# Minibinder design against a SegE-like GIY-YIG domain protein

The target was Putative endonuclease SegE-like GIY-YIG domain-containing protein, from Enterobacterales.

Target sequence: MIWNIFYPDEFSIDDVYENAAFVYMIQFTNTNEYYFGVKQVYKALKDVSKLTQQTRESNWLEYISSSKSVKERIQAGEPFRKTILWMFPTLQQASNLETALISIFGTHPLNINQAIMTKQRLKKDNGYQFSVLQRIMGDLS

Starting binder: ESHYRRYIKKLLGEAKGPGTERLIDLLVKIRAALPEDKAKKLDELIEKYAKGEISFEDFDKEVAKVIGDDANLMKLLFMVRRIIEEREKQ

This is the structural model for those sequences.
Amino acid sequence: MIWNIFYPDEFSIDDVYENAAFVYMIQFTNTNEYYFGVKQVYKALKDVSKLTQQTRESNWLEYISSSKSVKERIQAGEPFRKTILWMFPTLQQASNLETALISIFGTHPLNINQAIMTKQRLKKDNGYQFSVLQRIMGDLS
Amino acid sequence: ESHYRRYIKKLLGEAKGPGTERLIDLLVKIRAALPEDKAKKLDELIEKYAKGEISFEDFDKEVAKVIGDDANLMKLLFMVRRIIEEREKQ
């Protein structure tokens, strides 16, 4: 299964390499159940500004999910889509958006995220992450 | 269109495949950011790769050595890698 891009006018697939992580959604197309996650583009790299020639690419291209239940359903052949929602130069920014999306949508009957995990640092960015959240929240509703 | 862009386009434009224009753009950006001695090394590597004289694996390793630990250039190299890998799957 190939990654879909939720905002093709904002990103192409190779733009992931300008970023440390992206926020994604898995949607089971037979049930409309959905799951949010974060994936690092580079192994053990939290900030894309820290790239070196020793940095290695993660398994992001083939990646499905860290959720056991999501992986088992996909392995059992349930039809699904995997979609990149937004990309960020730091893992912290991606994790903040993931946490916000799970907090907003996680009790919806079709959401299958099971937990909100982690203490997150919040840094001011002149409203950038807020505007991204508002856009995604509107487009997913 | 710069003289260098036309040169790279000539070398790579005969190799049909997806993303040729994007590949050219990325290589031009990488070269423009290198000091002259490293830029000349990049030119040699591109030529050897285009002629089939070195594999993609060897090209990639040598270009990474030319770039070193410059994070901005390494981002561009990862994009180059993706494009070339997609072209070689065809």

All structures and binding effects described here were predicted by computation, not measured in a laboratory.

## Binder helix 5 and the loop before it

Step 1 made G68L/D70M/A71M/F78K. The binder's Gly68 had grazed target Gln53, Asp70 had no steady partner, Ala71 lay against target Ser49 and Leu51, and Phe78 against target Tyr17, Tyr42, Leu51 and Glu57. Carrying these mutations, the binder was predicted to bind far worse than the reference, the best design so far. No reliable pose emerged, and no single mutation could be blamed.

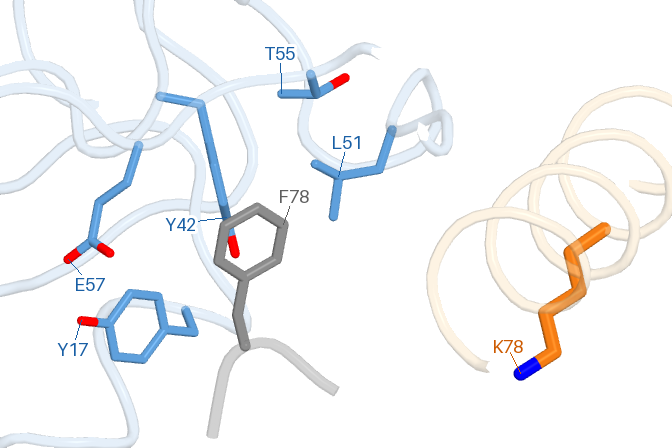
F78K laid onto the earlier pose near target Tyr17, Tyr42, Leu51 and Glu57, with the old side chain gray, the new one orange and target residues blue. Dashes in these pictures mark polar contacts in a single prediction; the discussion ignores those that don't recur across predictions.

Step 2 made I83M in helix 5, where isoleucine had just reached target Asp14. In the model, I83M left the binder about equally good at binding. Methionine packed against Asp14, but a nonpolar chain probably had little to offer a carboxylate. It was not kept.

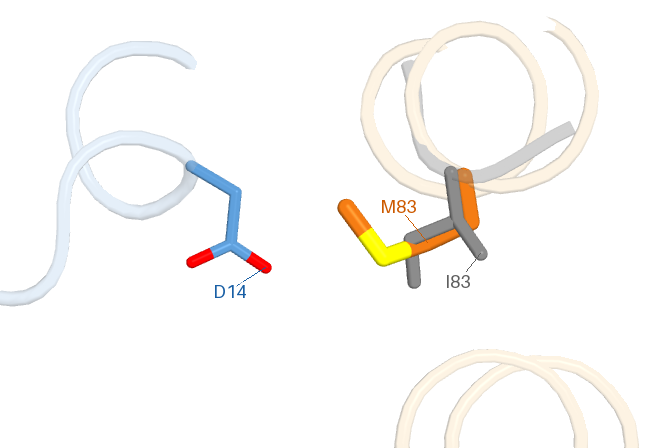
I83M beside target Asp14.

Step 3 made R82Y. The arginine had packed against and hydrogen-bonded to target Tyr17, and formed a salt bridge with target Glu57. Relative to the reference, R82Y was predicted to favor complex formation, and it was carried forward. Tyrosine lay against target Ile13, Asp14, Tyr17 and Leu61, suggesting that covering this largely nonpolar patch outweighed the lost salt bridge. Binder Arg22 also gained a salt bridge to target Asp15, and the backbones of binder Ala64 and Gly68 hydrogen-bonded to target Gln53.

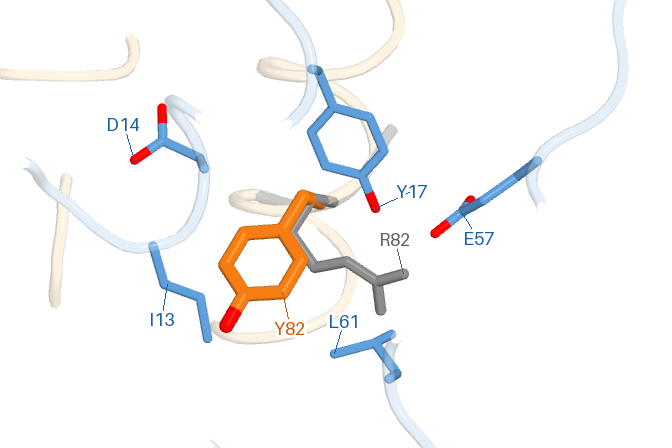
R82Y with target Ile13, Asp14, Tyr17, Glu57 and Leu61.

## The target's acidic helix and the loop around Gln53

Step 4 made R22K/A64E/D69V/M79Y. Binder Arg22, in helix 2, had paired with target Asp14 and Asp15, Ala64 and Asp69 had hydrogen-bonded to target Gln53, and Met79 had rested on target Asp14, Tyr17 and Glu18. Incorporating the set sharply reduced predicted affinity. With no dependable pose, the individual effects could not be separated.

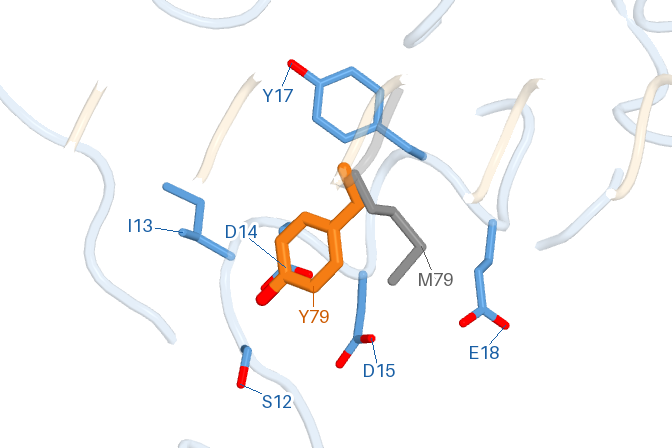
M79Y laid onto the earlier pose near target Asp14, Asp15, Tyr17 and Glu18.

Step 5 made A71Q, replacing a helix 5 methyl group that sat against target Ser49 and Leu51. Following A71Q, predicted binding was greatly reduced. The model could not place the binder with confidence, perhaps because the longer side chain was hard to accommodate in this design.

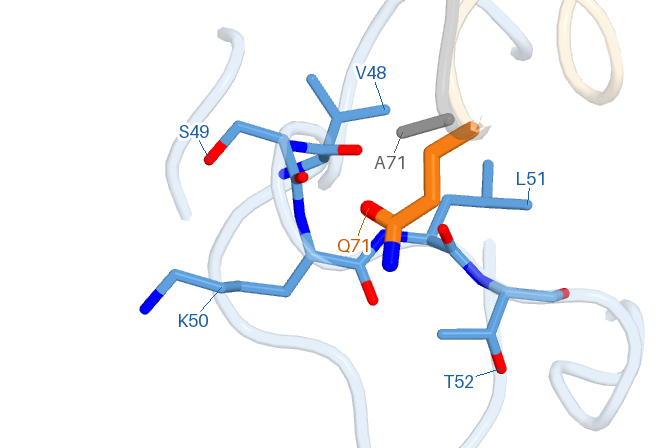
A71Q laid onto the earlier pose beside target Val48 to Thr52.

Step 6 made G68I in the binder's loop, where the glycine backbone had hydrogen-bonded to target Gln53. Carrying G68I, the binder was impaired in predicted binding. Isoleucine only brushed Gln53 and the hydrogen bond was gone. A branched residue may have resisted the loop shape that glycine allowed.

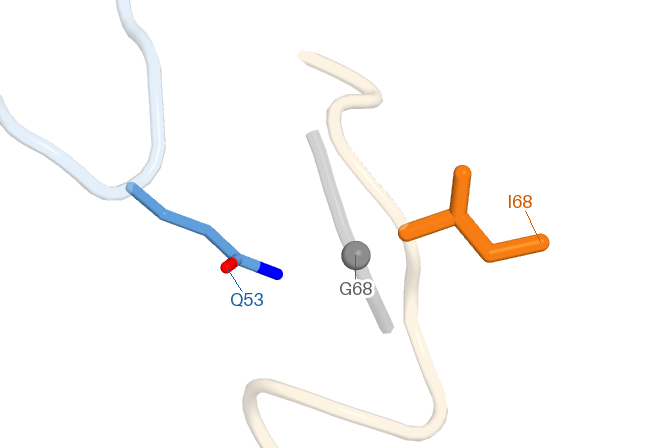
G68I beside target Gln53.

## Binder positions around target Tyr17

Step 7 made F78R, replacing the ring that had nestled against target Tyr17, Tyr42 and Leu51. In the model, F78R left the binder far worse at binding. No trustworthy pose was found, plausibly because a charged group was a poor match for these aromatic and aliphatic neighbors.

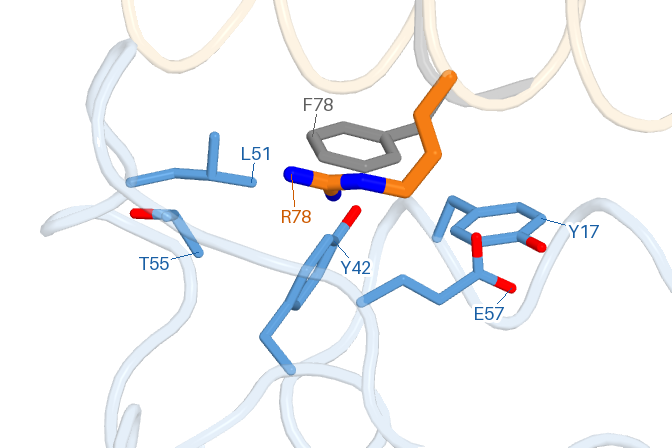
F78R laid onto the earlier pose near target Tyr17, Tyr42 and Leu51.

Step 8 made F78H, exchanging the same phenylalanine for another ring. Relative to the reference, F78H was predicted to strongly disfavor complex formation. The pose was again uncertain. Histidine is smaller and more polar, so the site seemed to need hydrophobic bulk as well as any ring shape.

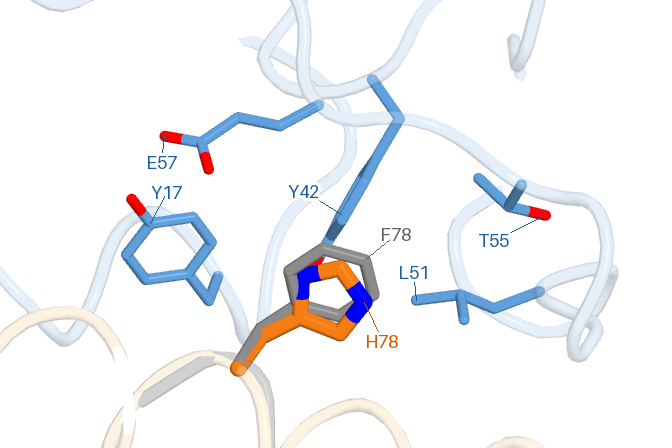
F78H laid onto the earlier pose near target Tyr17, Tyr42 and Leu51.

Step 9 made Y82N, where tyrosine had covered target Ile13, Asp14, Tyr17 and Leu61. Incorporating Y82N cut computed affinity steeply. No convincing complex was modelled, and asparagine was probably too short to span the patch.

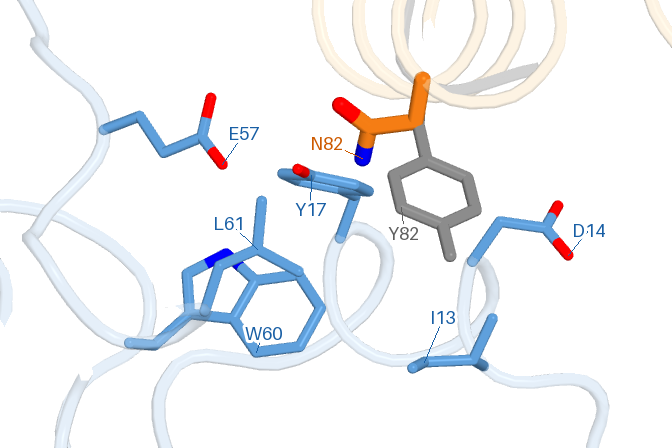
Y82N laid onto the earlier pose near target Ile13, Asp14, Tyr17 and Leu61.

Step 10 made R22Q/I67V/A71G/Y82P. Binder Arg22 had bridged to target Asp14 and Asp15, Ile67 had skimmed target Gln53, Ala71 had touched target Ser49 and Leu51, and Tyr82 had covered the patch around target Tyr17. Following these mutations, predicted binding fell drastically, without a settled pose. Glycine and proline tend to destabilize helices, but the lost charge or ring could also have mattered.

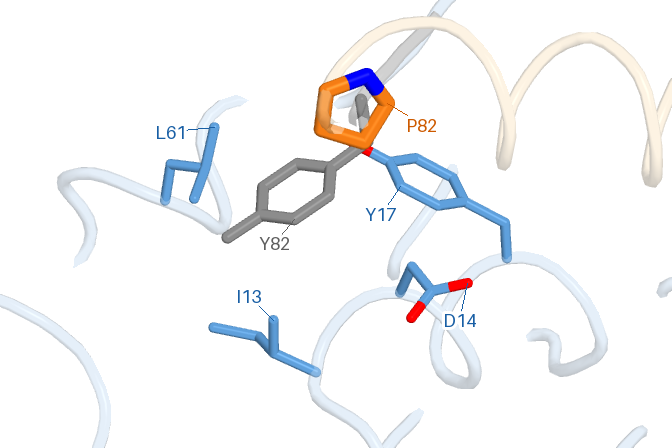
Y82P laid onto the earlier pose near target Ile13, Asp14, Tyr17 and Leu61.

Step 11 made M79K, where methionine had lain across target Asp14, Tyr17 and Glu18. Carrying M79K, the binder was improved in predicted binding and became the reference. Lysine kept that packing and added salt bridges to target Asp14, Asp15 and Glu18. Its hydrocarbon stem apparently stood in for methionine while its charged tip complemented the acidic helix.

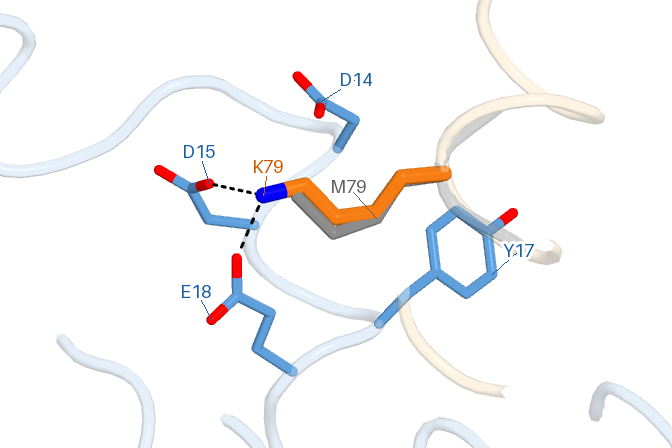
M79K with target Asp14, Asp15, Tyr17 and Glu18.

## Both ends of binder helix 5

Step 12 made A71Q again, now alongside Lys79, with the alanine still against target Ser49 and Leu51. In the model, A71Q left the binder worse at binding. This time it docked: glutamine hydrogen-bonded to the backbone of both residues, and binder Met74 reached target Thr52. However, binder Asp69 lost its hydrogen bond to target Gln53, and Lys79 its salt bridge to target Asp14, which may have outweighed the gains.

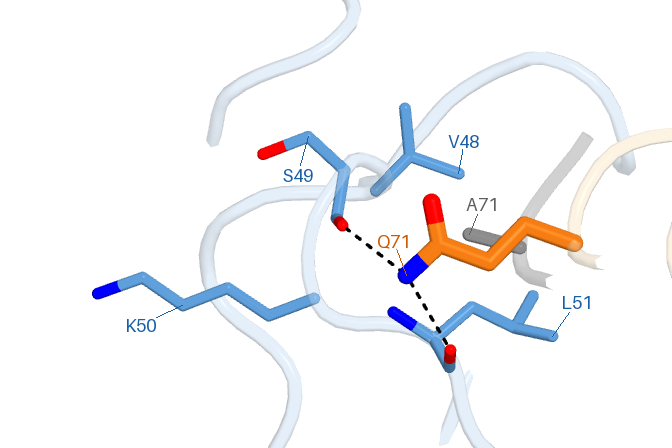
A71Q with target Val48, Ser49, Lys50 and Leu51.

Step 13 made Y82T, replacing the ring that lay on target Ile13, Asp14 and Tyr17. Relative to the reference, Y82T was predicted to heavily disfavor complex formation. Threonine only hydrogen-bonded to Tyr17. The binder gained some packing on target Leu51 and Thr52, but lost the Arg22 bridge to target Asp15 and the Ala64 and Gly68 bonds to target Gln53. Those had arrived with Tyr82, suggesting that the ring helped seat the whole binder.

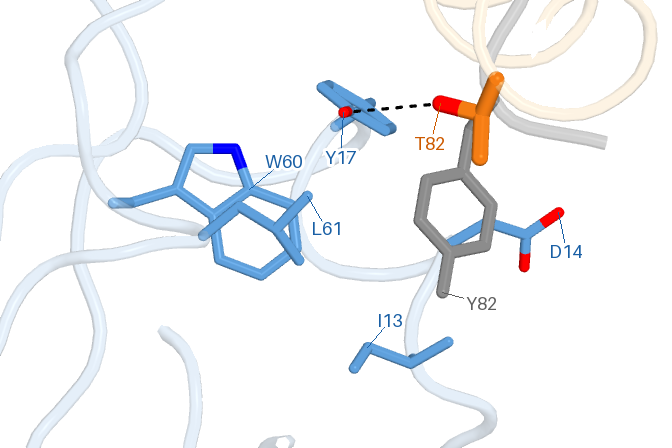
Y82T with target Ile13, Asp14, Tyr17, Trp60 and Leu61.

Step 14 made A71F/M74A/K79N/Y82N. Binder Ala71 had met target Ser49 and Leu51, Met74 had met target Leu51 and Gln53, Lys79 had paired with the acidic helix, and Tyr82 had covered target Ile13, Asp14 and Tyr17. Incorporating these mutations severely reduced predicted affinity, leaving no credible pose. Y82N had done as much alone in step 9, so little could be inferred about the others.

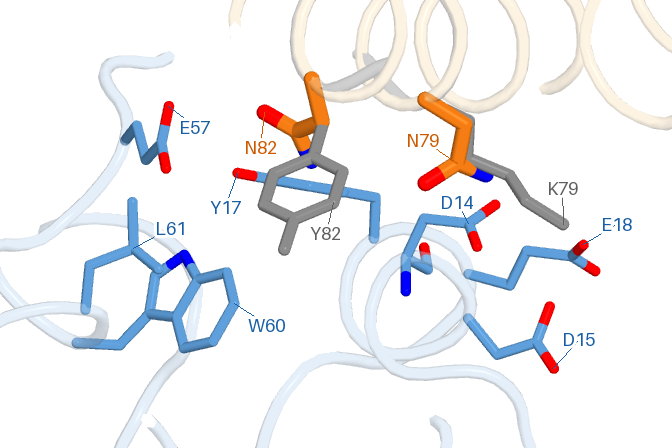
K79N/Y82N laid onto the earlier pose near target Asp14, Asp15, Tyr17, Glu18 and Leu61.

Step 15 made D69E/A71Q/I83Q/E85K. Binder Asp69 had touched target Gln53 and hydrogen-bonded to its backbone, Ala71 had sat against target Ser49 and Leu51, Ile83 had grazed target Asp14, and Glu85 had no lasting contact. Following these mutations, predicted binding was enhanced, and this design became the reference.

Binder Glu69 only packed on Gln53, while Gln71 hydrogen-bonded to the Ser49 and Leu51 backbone, Gln83 hydrogen-bonded to Asp14, and Lys85 formed a salt bridge with target Glu57. Binder Met74 and Tyr82 gained target Thr52 and Trp60 respectively, while Phe78 lost Leu51 and Lys79 lost its Asp14 bridge. Better polar matching was a plausible reason, but no one mutation could be credited, particularly as A71Q alone had been unfavorable.

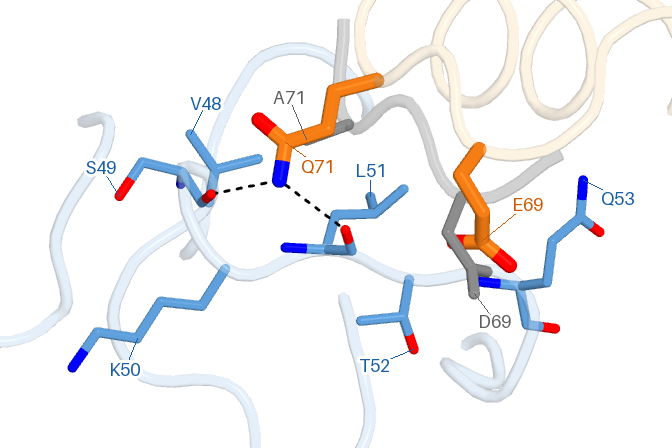
A71Q/D69E beside target Val48 to Gln53.

Step 16 made Q71M/M74I/F78L/K85R. Binder Gln71 had bonded to the backbone of target Ser49 and Leu51, Met74 had spanned target Leu51, Thr52 and Gln53, Phe78 had met target Tyr17 and Tyr42, and Lys85 had paired with target Glu57. Carrying the set, the binder was impaired in predicted binding. Leu78 kept both tyrosines, but Met71 merely packed on Leu51 and Thr52, Ile74 reached only Gln53, and Arg85 hardly met Glu57. Binder Tyr82 also lost target Leu61. Together these losses presumably outweighed Lys75's new salt bridge to target Glu18 and packing on Leu51.

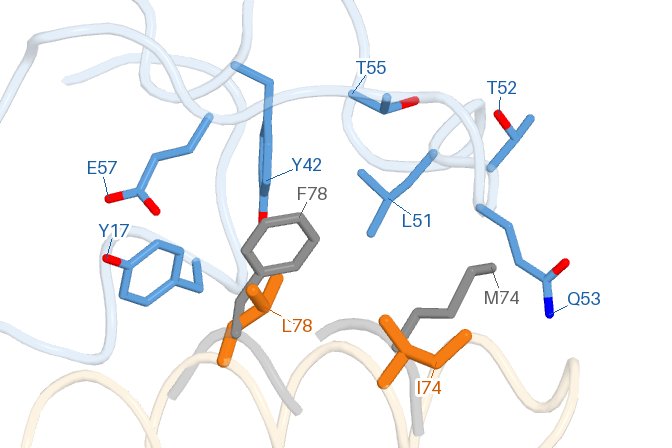
F78L/M74I with target Tyr17, Tyr42, Leu51, Thr52 and Gln53.

## The interface as a whole

The best design came from step 15 and carried D69E/A71Q/M79K/Y82-directed packing from R82Y, along with I83Q/E85K. It was predicted to bind far better than the starting binder, with a confidently modelled interface.

Final binder: ESHYRRYIKKLLGEAKGPGTERLIDLLVKIRAALPEDKAKKLDELIEKYAKGEISFEDFDKEVAKVIGEDQNLMKLLFKVRYQIKEREKQ

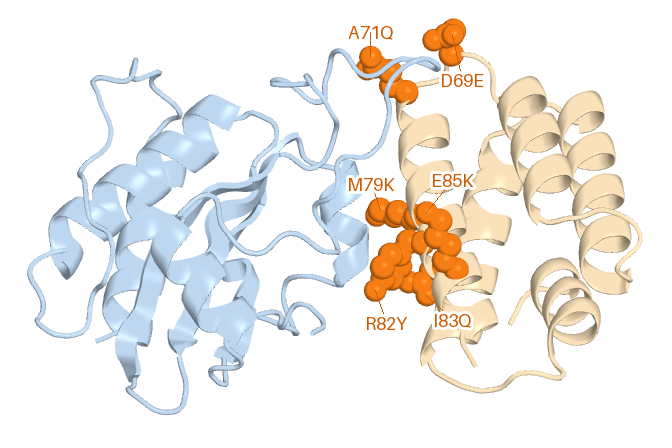
The final complex, with the target pale blue, the binder pale orange and side chains that differ from the start as orange spheres.

The predictions favored large aromatic side chains at the center of the binder's helix 5: Phe78 against target Tyr17 and Tyr42, and Tyr82 across target Ile13, Asp14, Tyr17, Trp60 and Leu61. Around them, they favored partners for the target's acids, most clearly Lys79 near Asp15 and Glu18. Binder Arg22 and Gln83 near target Asp14, and Lys85 near target Glu57, fitted that pattern but were never tested singly.

Along the target loop from Ser49 to Gln53, the predictions favored glycine over isoleucine at binder position 68, and the best design retained Met74. Glutamine at 71 was supported only in combination. The substitutions to avoid were charged or polar residues at 78, short polar residues at 82, and a branched side chain at 68.